# Nanobody design against a DksA/TraR zinc finger protein

The target is a zinc finger DksA/TraR C4-type domain-containing protein from Nocardioides.

Target sequence: MRVSHQLDQQSPDHSTDHFADLLAEAEQTRRNQLAGLPPDTSLVSAAHRASVTRILNSILAAQARLNAGTYGLCDDCKHEIDNRSLRARPWTTLCDPCIRR

Starting nanobody, numbered sequentially along the chain: QVQLQESGGGLVQAGGSLTLSCAVSGLTFRYYAMGWFRQAPGKEREFVAAIEGKDRITYYTDSVKGRFTISRDNAKNTVFLQMNSLKPEDTAVYYCAAGGEEDNPILVLASSFDYWGQGTQVTVSS

Predicted starting complex, target first:
């Protein structure tokens, strides 16, 4: 008989694996960006490096949330962040209503 | 309907001080980075200062470091630019701008800001 145990594992496990892959790809992309940035100390170059570094740090924090089982919850309202938002920005900690209220 | 409204501009003597304010409505202010840009007659709009919403890290163009201070009051949805030791070359229309931090803007680039105020004139006389 093939019943029950698979149901609660299918949905969360598939979502977790998918987002882990998205985050790993995003991490590699940002590390490549940082490696390719010139050593230029101009204001624009420094701000660009700061922007990529912020995203990378957010990605690393999101990976930690996946490992801790707390991924996908809005920091503000504590509800689940919709999957469309998470697919677009897998490192996000805020749902659209909380950003735009 | 997001609105950004600057105030506090005016005429001041060289060496003087002014404080610009920008009141923001229609967005969740703490999730937006805020910036000040300026445009002198016949010149391109240029970056002046910016402040992050979450970490409150600040950025300044070199010509204003040590003289200008950007700050924000999240309870009042307001960003400020304190301008001290003003020089005639600071004369410009000053614009307030907002960019969503979820978009990870490059805070010194005007293209990273989605919402703009109407501008306030600052004139520094010799």
């Amino acid at each position: 008989m093939r019943v029950s145990h698979q149901l609660d594992q299918q949905s969360p496990d598939h979502s977790t694996d998918h987002f882990a892959d998205l985050l790993a790809e995003a991490e590699q992309t940002r590390r490549n960006q940082l490696a390719g940035l010139p050593p230029d100390t101009s204001l624009v170059s420094a701000a660009h490096r700061a922007s990529v570094t912020r995203i990378l740090n957010s990605i690393l924090a999101a990976q930690a949330r996946l490992n801790a089982g707390t991924y996908g919850l809005c920091d503000d309202c504590k509800h689940e962040i919709d999957n469309r938002s998470l697919r677009a920005r897998p490192w996000t900690t805020l749902c659209d209503p909380c950003i735009r209220r | 309907q997001v609105q950004l409204q600057e105030s506090g501009g005016g005429l001041v003597q060289a060496g003087g001080s002014l404080t610009l304010s920008c009141a923001v409505s229609g967005l969740t202010f703490r999730y937006y980075a805020m910036g000040w840009f300026r445009q002198a007659p016949g010149k391109e709009r240029e970056f002046v200062a910016a402040i992050e919403g979450k970490d409150r890290i600040t950025y300044y163009t070199d010509s204003v470091k040590g003289r200008f201070t950007i700050s924000r009051d999240n309870a009042k949805n307001t960003v400020f630019l304190q301008m001290n030791s003003l020089k005639p070359e600071d004369t410009a229309v000053y614009y307030c701008a907002a960019g969503g931090e979820e978009d990870n803007p490059i805070l010194v680039l005007a293209s990273s800001f989605d919402y703009w105020g109407q501008g306030t004139q600052v004139t520094v006389s010799s």

All structures and outcomes here come from prediction rather than measurement.

## 1. S111→K

Binder S111, in CDR3, had no lasting contact with the target. S111→K yielded a mutant predicted to grip about as firmly as the reference (the best design so far, initially the starting nanobody). Lysine found no partner either, and the reference was kept.

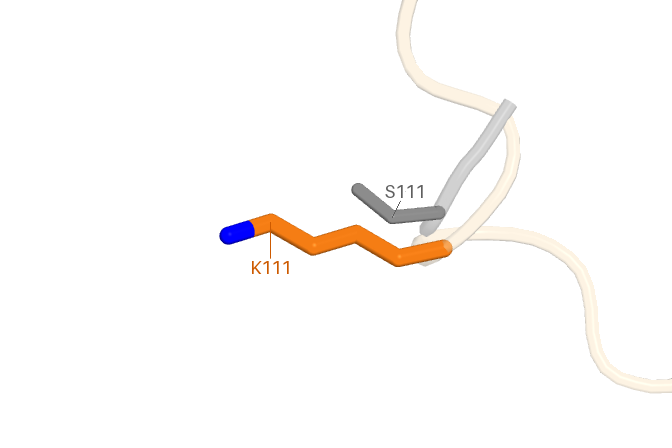
S111→K, with the old side chain gray and the new one orange; target residues, blue in close-ups, are too distant to appear. Dashes in these pictures mark polar contacts in a single prediction; the text follows the consensus of the predictions, so the two can differ.

## 2. T28→P

Binder T28, in CDR1, hydrogen-bonded to the backbone of target C98, I99 and R101. It also paired backbone to backbone with I99 and rested against it. With T28→P, predicted affinity fell. No reliable bound arrangement emerged. Proline lacks both a hydroxyl and a backbone NH, so it probably could not sustain those bonds.

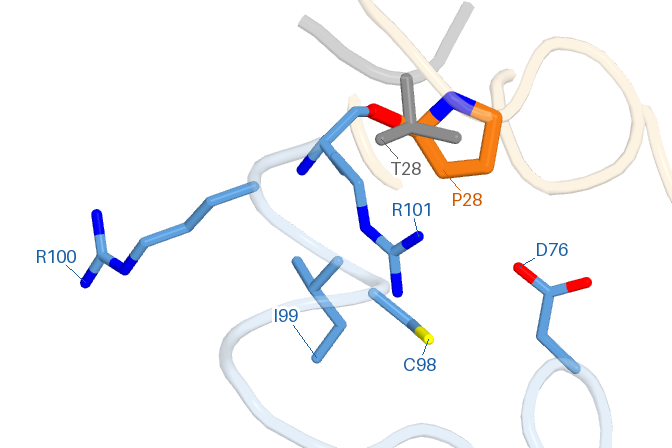
T28→P with target D76, C98, I99, R100 and R101.

## 3. Y115→T

Binder Y115, at the end of CDR3, only grazed target R100. Relative to the reference, Y115→T made the predicted interaction far weaker. The complex could not be modelled with confidence. So faint a contact does not explain the loss; perhaps the ring supported the loop.

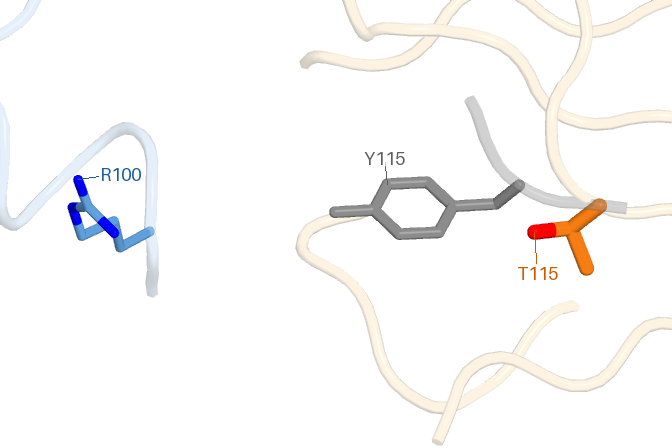
Y115→T with target R100.

## 4. T28→P + I106→L

Binder T28 bonded to the target's C-terminal backbone, while I106 in CDR3 lay against target A47 and H48. The predicted effect of T28→P + I106→L was strongly unfavorable. Again the binder had no dependable placement. The loss exceeded that of proline alone, suggesting that leucine added to it, although I106→L was never tested separately.

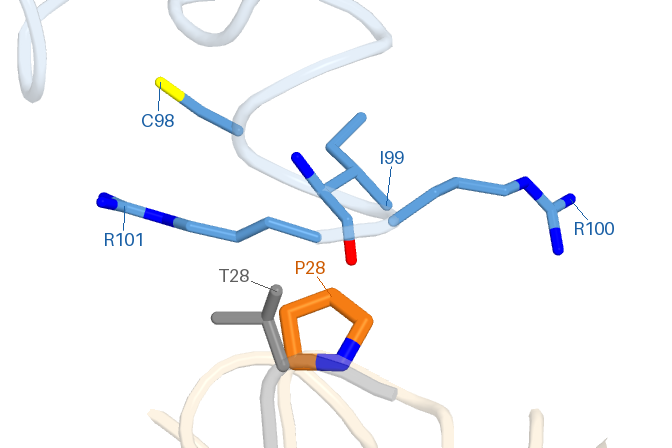
T28→P with target C98, I99, R100 and R101, the mutant laid onto the earlier design's pose.

## 5. D103→N

Binder D103, in CDR3, formed a salt bridge with target R89. D103→N gave a binder expected to hold on about as well as the reference, which stayed. The neutral amide merely brushed R89, so the bridge apparently contributed little.

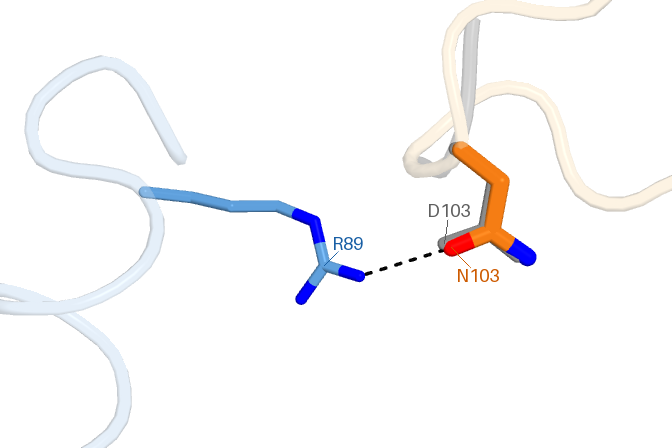
D103→N with target R89.

## 6. G100→R

Binder G100, in CDR3, made no persistent target contact. G100→R brought a gain in predicted affinity and became the reference. Arginine packed against target R89 and I99 and hydrogen-bonded to T92, while binder E102 gained hydrogen bonds to target T93, including its backbone. The long side chain probably filled unused space, outweighing any repulsion from target R89.

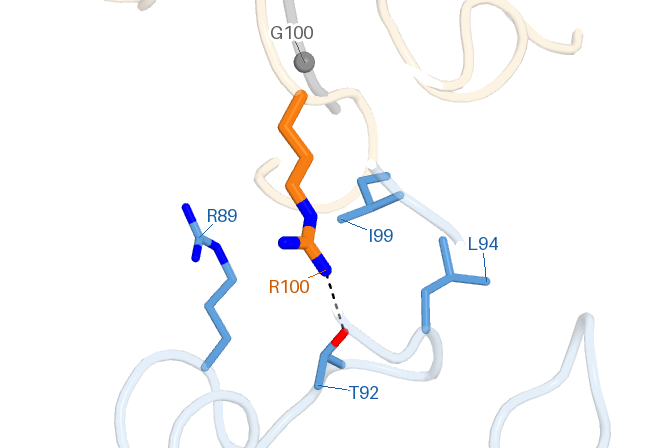
G100→R with target R89, T92, L94 and I99.

## 7. N104→D

Binder N104, in CDR3, bonded through its backbone to target S51, hydrogen-bonded to R54 and lay against R54 and I55. N104→D left the predicted interaction about as strong as in the reference and was not adopted. Aspartate kept the backbone bond and I55 packing, adding a salt bridge with target R30 and a further bond to S51. Its R54 contacts disappeared, as did a hydrogen bond from binder Y115 to target R100. Gains and losses may have cancelled.

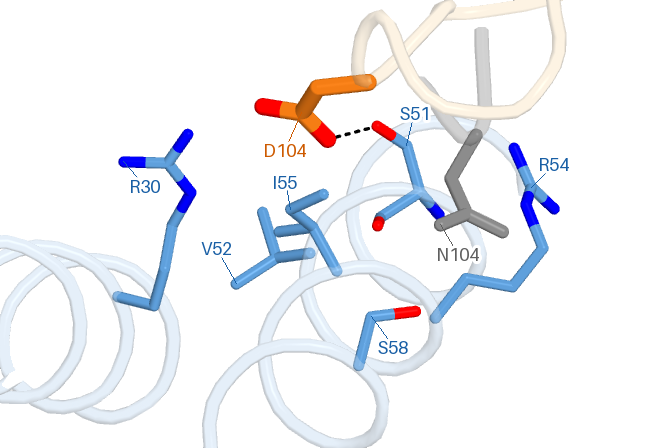
N104→D with target R30, S51, V52, R54, I55 and S58.

## 8. R30→K

Binder R30, in CDR1, formed a salt bridge with target D76 but sat near the positive target R101. The computed effect of R30→K on binding was roughly neutral, and arginine stayed. Lysine scarcely reached D76, but no longer crowded R101, which may have compensated.

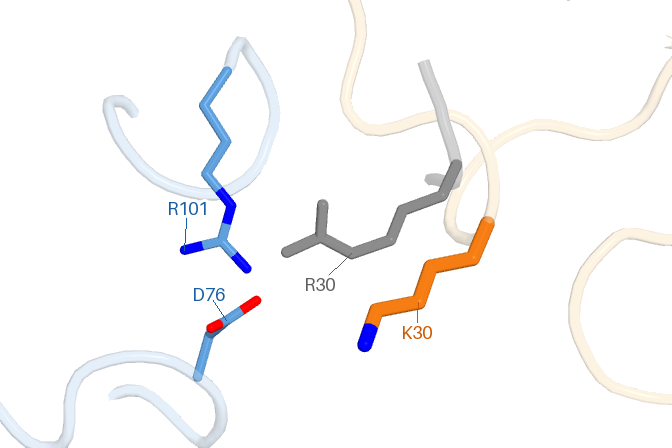
R30→K with target D76 and R101.

## 9. G26→D + E101→D

Binder G26, in CDR1, lightly touched target R100 and R101; binder E101, in CDR3, had no stable contact. G26→D + E101→D produced a binder predicted to grip more firmly, and both were carried forward. The contacts at these positions were unchanged. Elsewhere, binder E52 gained packing against target R54, while binder N104 lost its hydrogen bond to it. Attraction between D26 and the target's terminal arginines is plausible, but neither replacement can be credited alone.

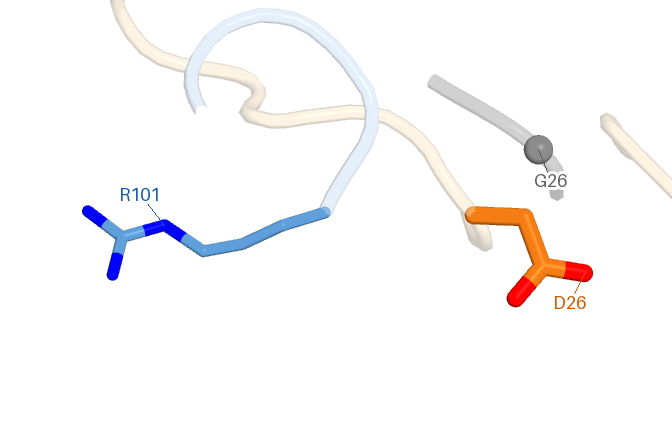
G26→D with target R101.

## 10. E102→Q

Binder E102, in CDR3, hydrogen-bonded to target T92 and T93, including the T93 backbone. It also packed against T92 and bonded to W91 through its own backbone. E102→Q caused a large loss of predicted affinity. Glutamine kept a bond to T92 and leaned on I99, but lost W91 and T93. Binder R100 also lost its T92 bond, though Y59 gained packing against target A47. This loop probably suits a carboxylate, whose oxygens both accept hydrogen bonds, better than an amide.

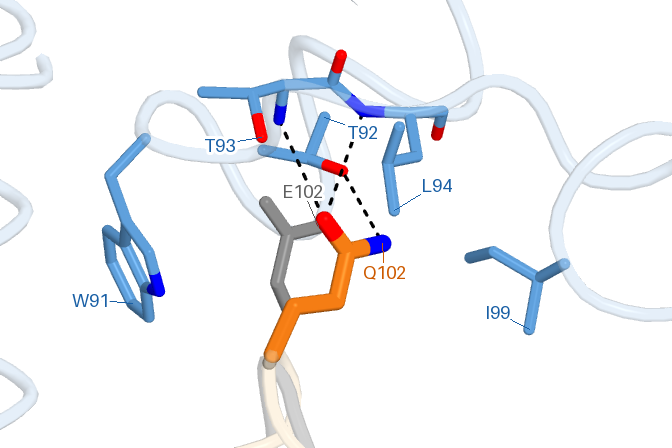
E102→Q with target W91, T92, T93, L94 and I99.

## 11. Y31→H

Binder Y31, in CDR1, hydrogen-bonded to target D76 and covered L94 and I99. Relative to the reference, Y31→H weakened the predicted interaction. Histidine preserved the D76 bond and L94 packing but lost I99. The smaller, more polar ring likely covered this hydrophobic patch less well.

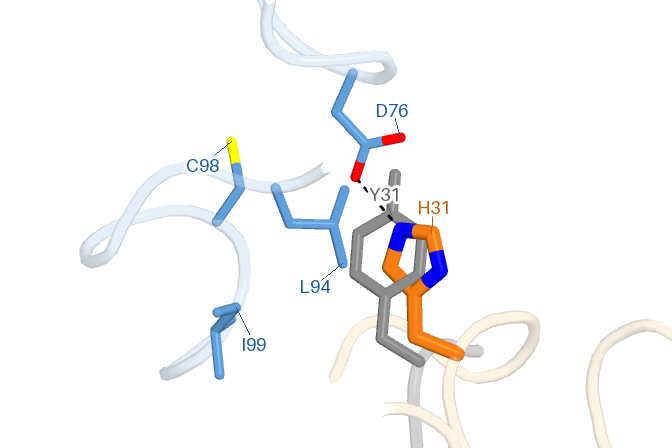
Y31→H with target D76, L94, C98 and I99.

## 12. T28→M + Y59→F

Binder T28 still held the backbone of target C98, I99 and R101, while Y59 in CDR2 just skimmed target A50. T28→M + Y59→F was predicted to be unfavorable for binding. Methionine lay against target D76 and R101 without threonine's hydrogen bonds. Phenylalanine packed against target L43, A47 and A50, and binder N104 lost its packing against target R54. The missing T28 bonds are a likely cause, consistent with the proline mutant, but the replacements were not separated.

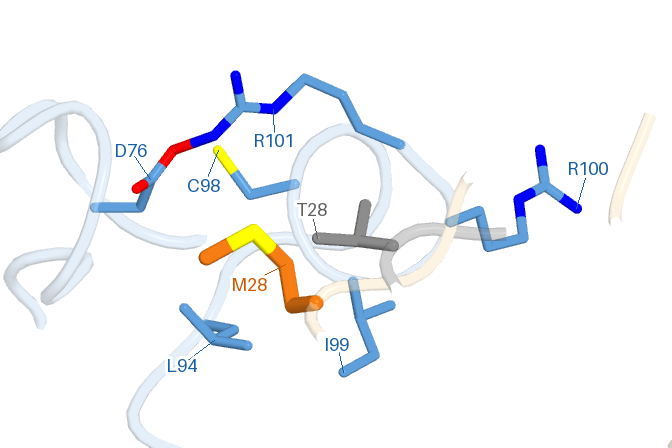
T28→M with target D76, L94, C98, I99, R100 and R101.

## 13. R30→L + E102→R

Binder R30 paired with target D76, and binder E102 bonded to the target's W91–T93 loop. R30→L + E102→R yielded a binder predicted to grip far less firmly. No trustworthy docking resulted. Leucine cannot form a salt bridge, and arginine reversed the charge at a position where even glutamine had fared badly. That makes E102→R the likelier cause, though unproven.

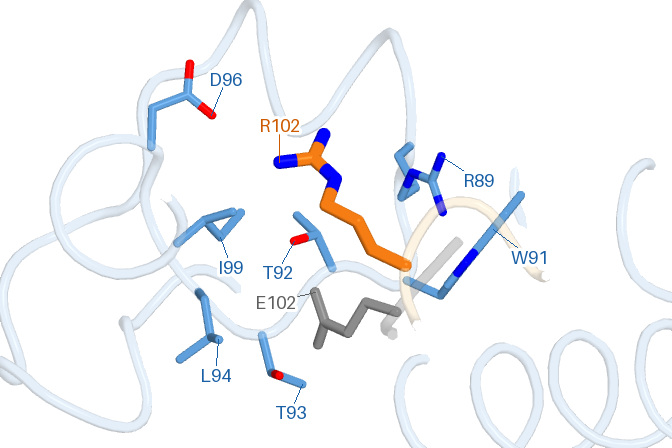
E102→R with target R89, W91, T92, T93, L94, D96 and I99.

## 14. G99→V

Binder G99, in CDR3, had no regular contact with the target. With G99→V, predicted affinity rose, and this mutant became the reference. Valine made no lasting contact either, so the contacts offer no explanation. Replacing flexible glycine with a β-branched residue may have steadied the loop.

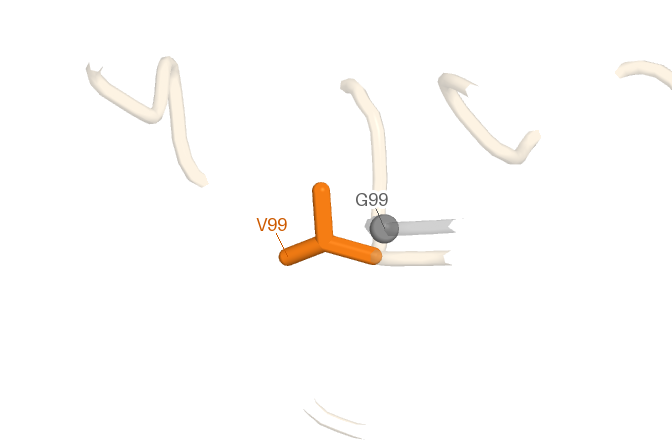
G99→V, with no target residue near enough to draw.

## 15. D26→T

Binder D26, in CDR1, now hydrogen-bonded through its backbone to target R100. Relative to the reference, D26→T made the modelled interaction much weaker. Threonine only grazed target R101. Binder L27 gained backbone pairing and packing with R101, and E102 gained packing against target R89, but binder T28 lost its bond to target C98 and its backbone pairing and packing with I99. Losing the charge or adding a branch may have shifted CDR1 along the target's tail.

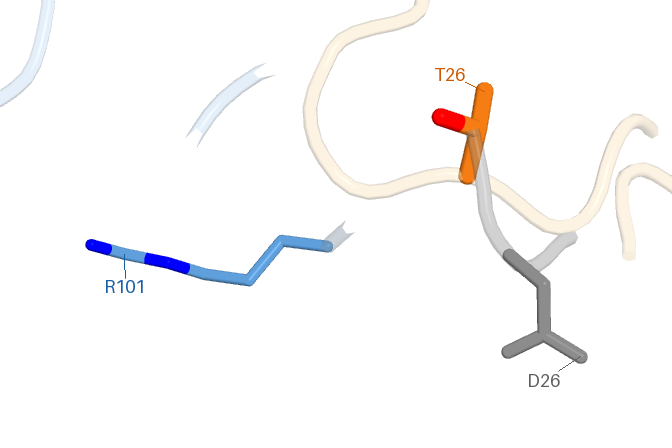
D26→T with target R101, the old binder laid onto the new pose.

## 16. P105→L

Binder P105, in CDR3, made a backbone hydrogen bond to target R54. The predicted effect of P105→L on binding was strongly unfavorable. Leucine's backbone bonded to target S51 instead. Binder N104 lost its own S51 bond and R54 packing, and E102 lost a bond to target T93, although Y59 gained packing against target A47. Proline's rigidity probably kept these CDR3 neighbors in position.

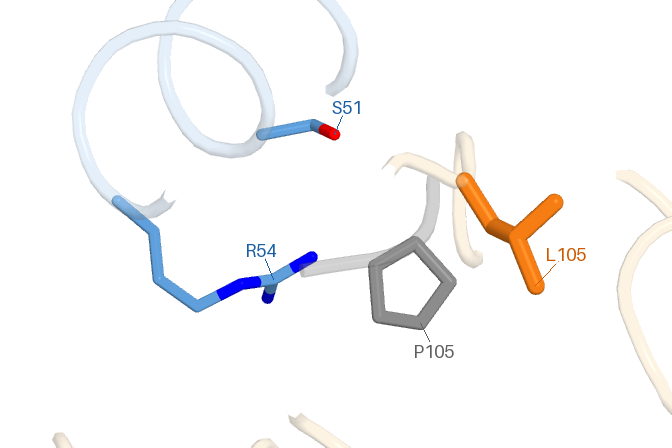
P105→L with target S51 and R54.

## The final design

The best design was mutant 14, carrying G26→D + G99→V + G100→R + E101→D. It was predicted to bind far better than the starting nanobody, with moderate confidence in the modelled interface.

Final sequence: QVQLQESGGGLVQAGGSLTLSCAVSDLTFRYYAMGWFRQAPGKEREFVAAIEGKDRITYYTDSVKGRFTISRDNAKNTVFLQMNSLKPEDTAVYYCAAVRDEDNPILVLASSFDYWGQGTQVTVSS

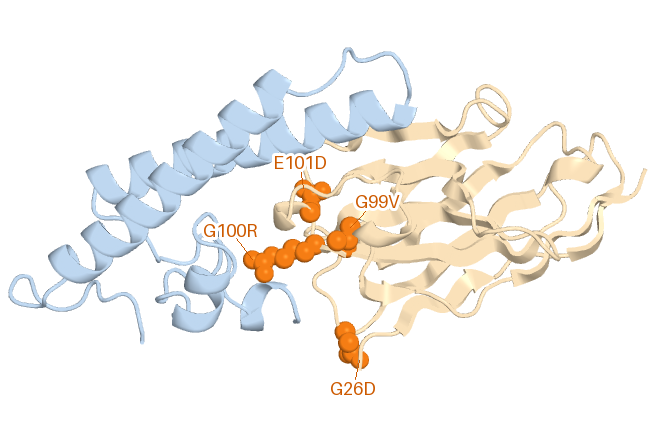
The final complex, with the target pale blue, the binder pale orange and side chains that differ from the start as orange spheres.

## What this target wants

The predictions favor a binder that holds the target's C-terminal backbone with a small hydroxyl side chain, T28, and covers target L94 and I99 with a large aromatic, Y31. Aspartate was preferred to threonine at nearby binder position 26.

In CDR3, they favor a carboxylate, E102, for the target's W91–T93 loop, and a long side chain, R100, reaching target R89, T92 and I99. Binder V99, P105 and Y115 also appear valuable, perhaps for loop shape. Binder F47, I106 and V108 supply hydrophobic cover along target L43–H48, though none was tested alone.

The salt bridges of binder R30 and D103 seemed dispensable, and a new one from position 104 brought no net predicted gain. The replacements to avoid are those that remove the hydrogen bonds of T28, neutralize or reverse the charge of E102, shrink Y31 or Y115, or give up the rigidity of P105.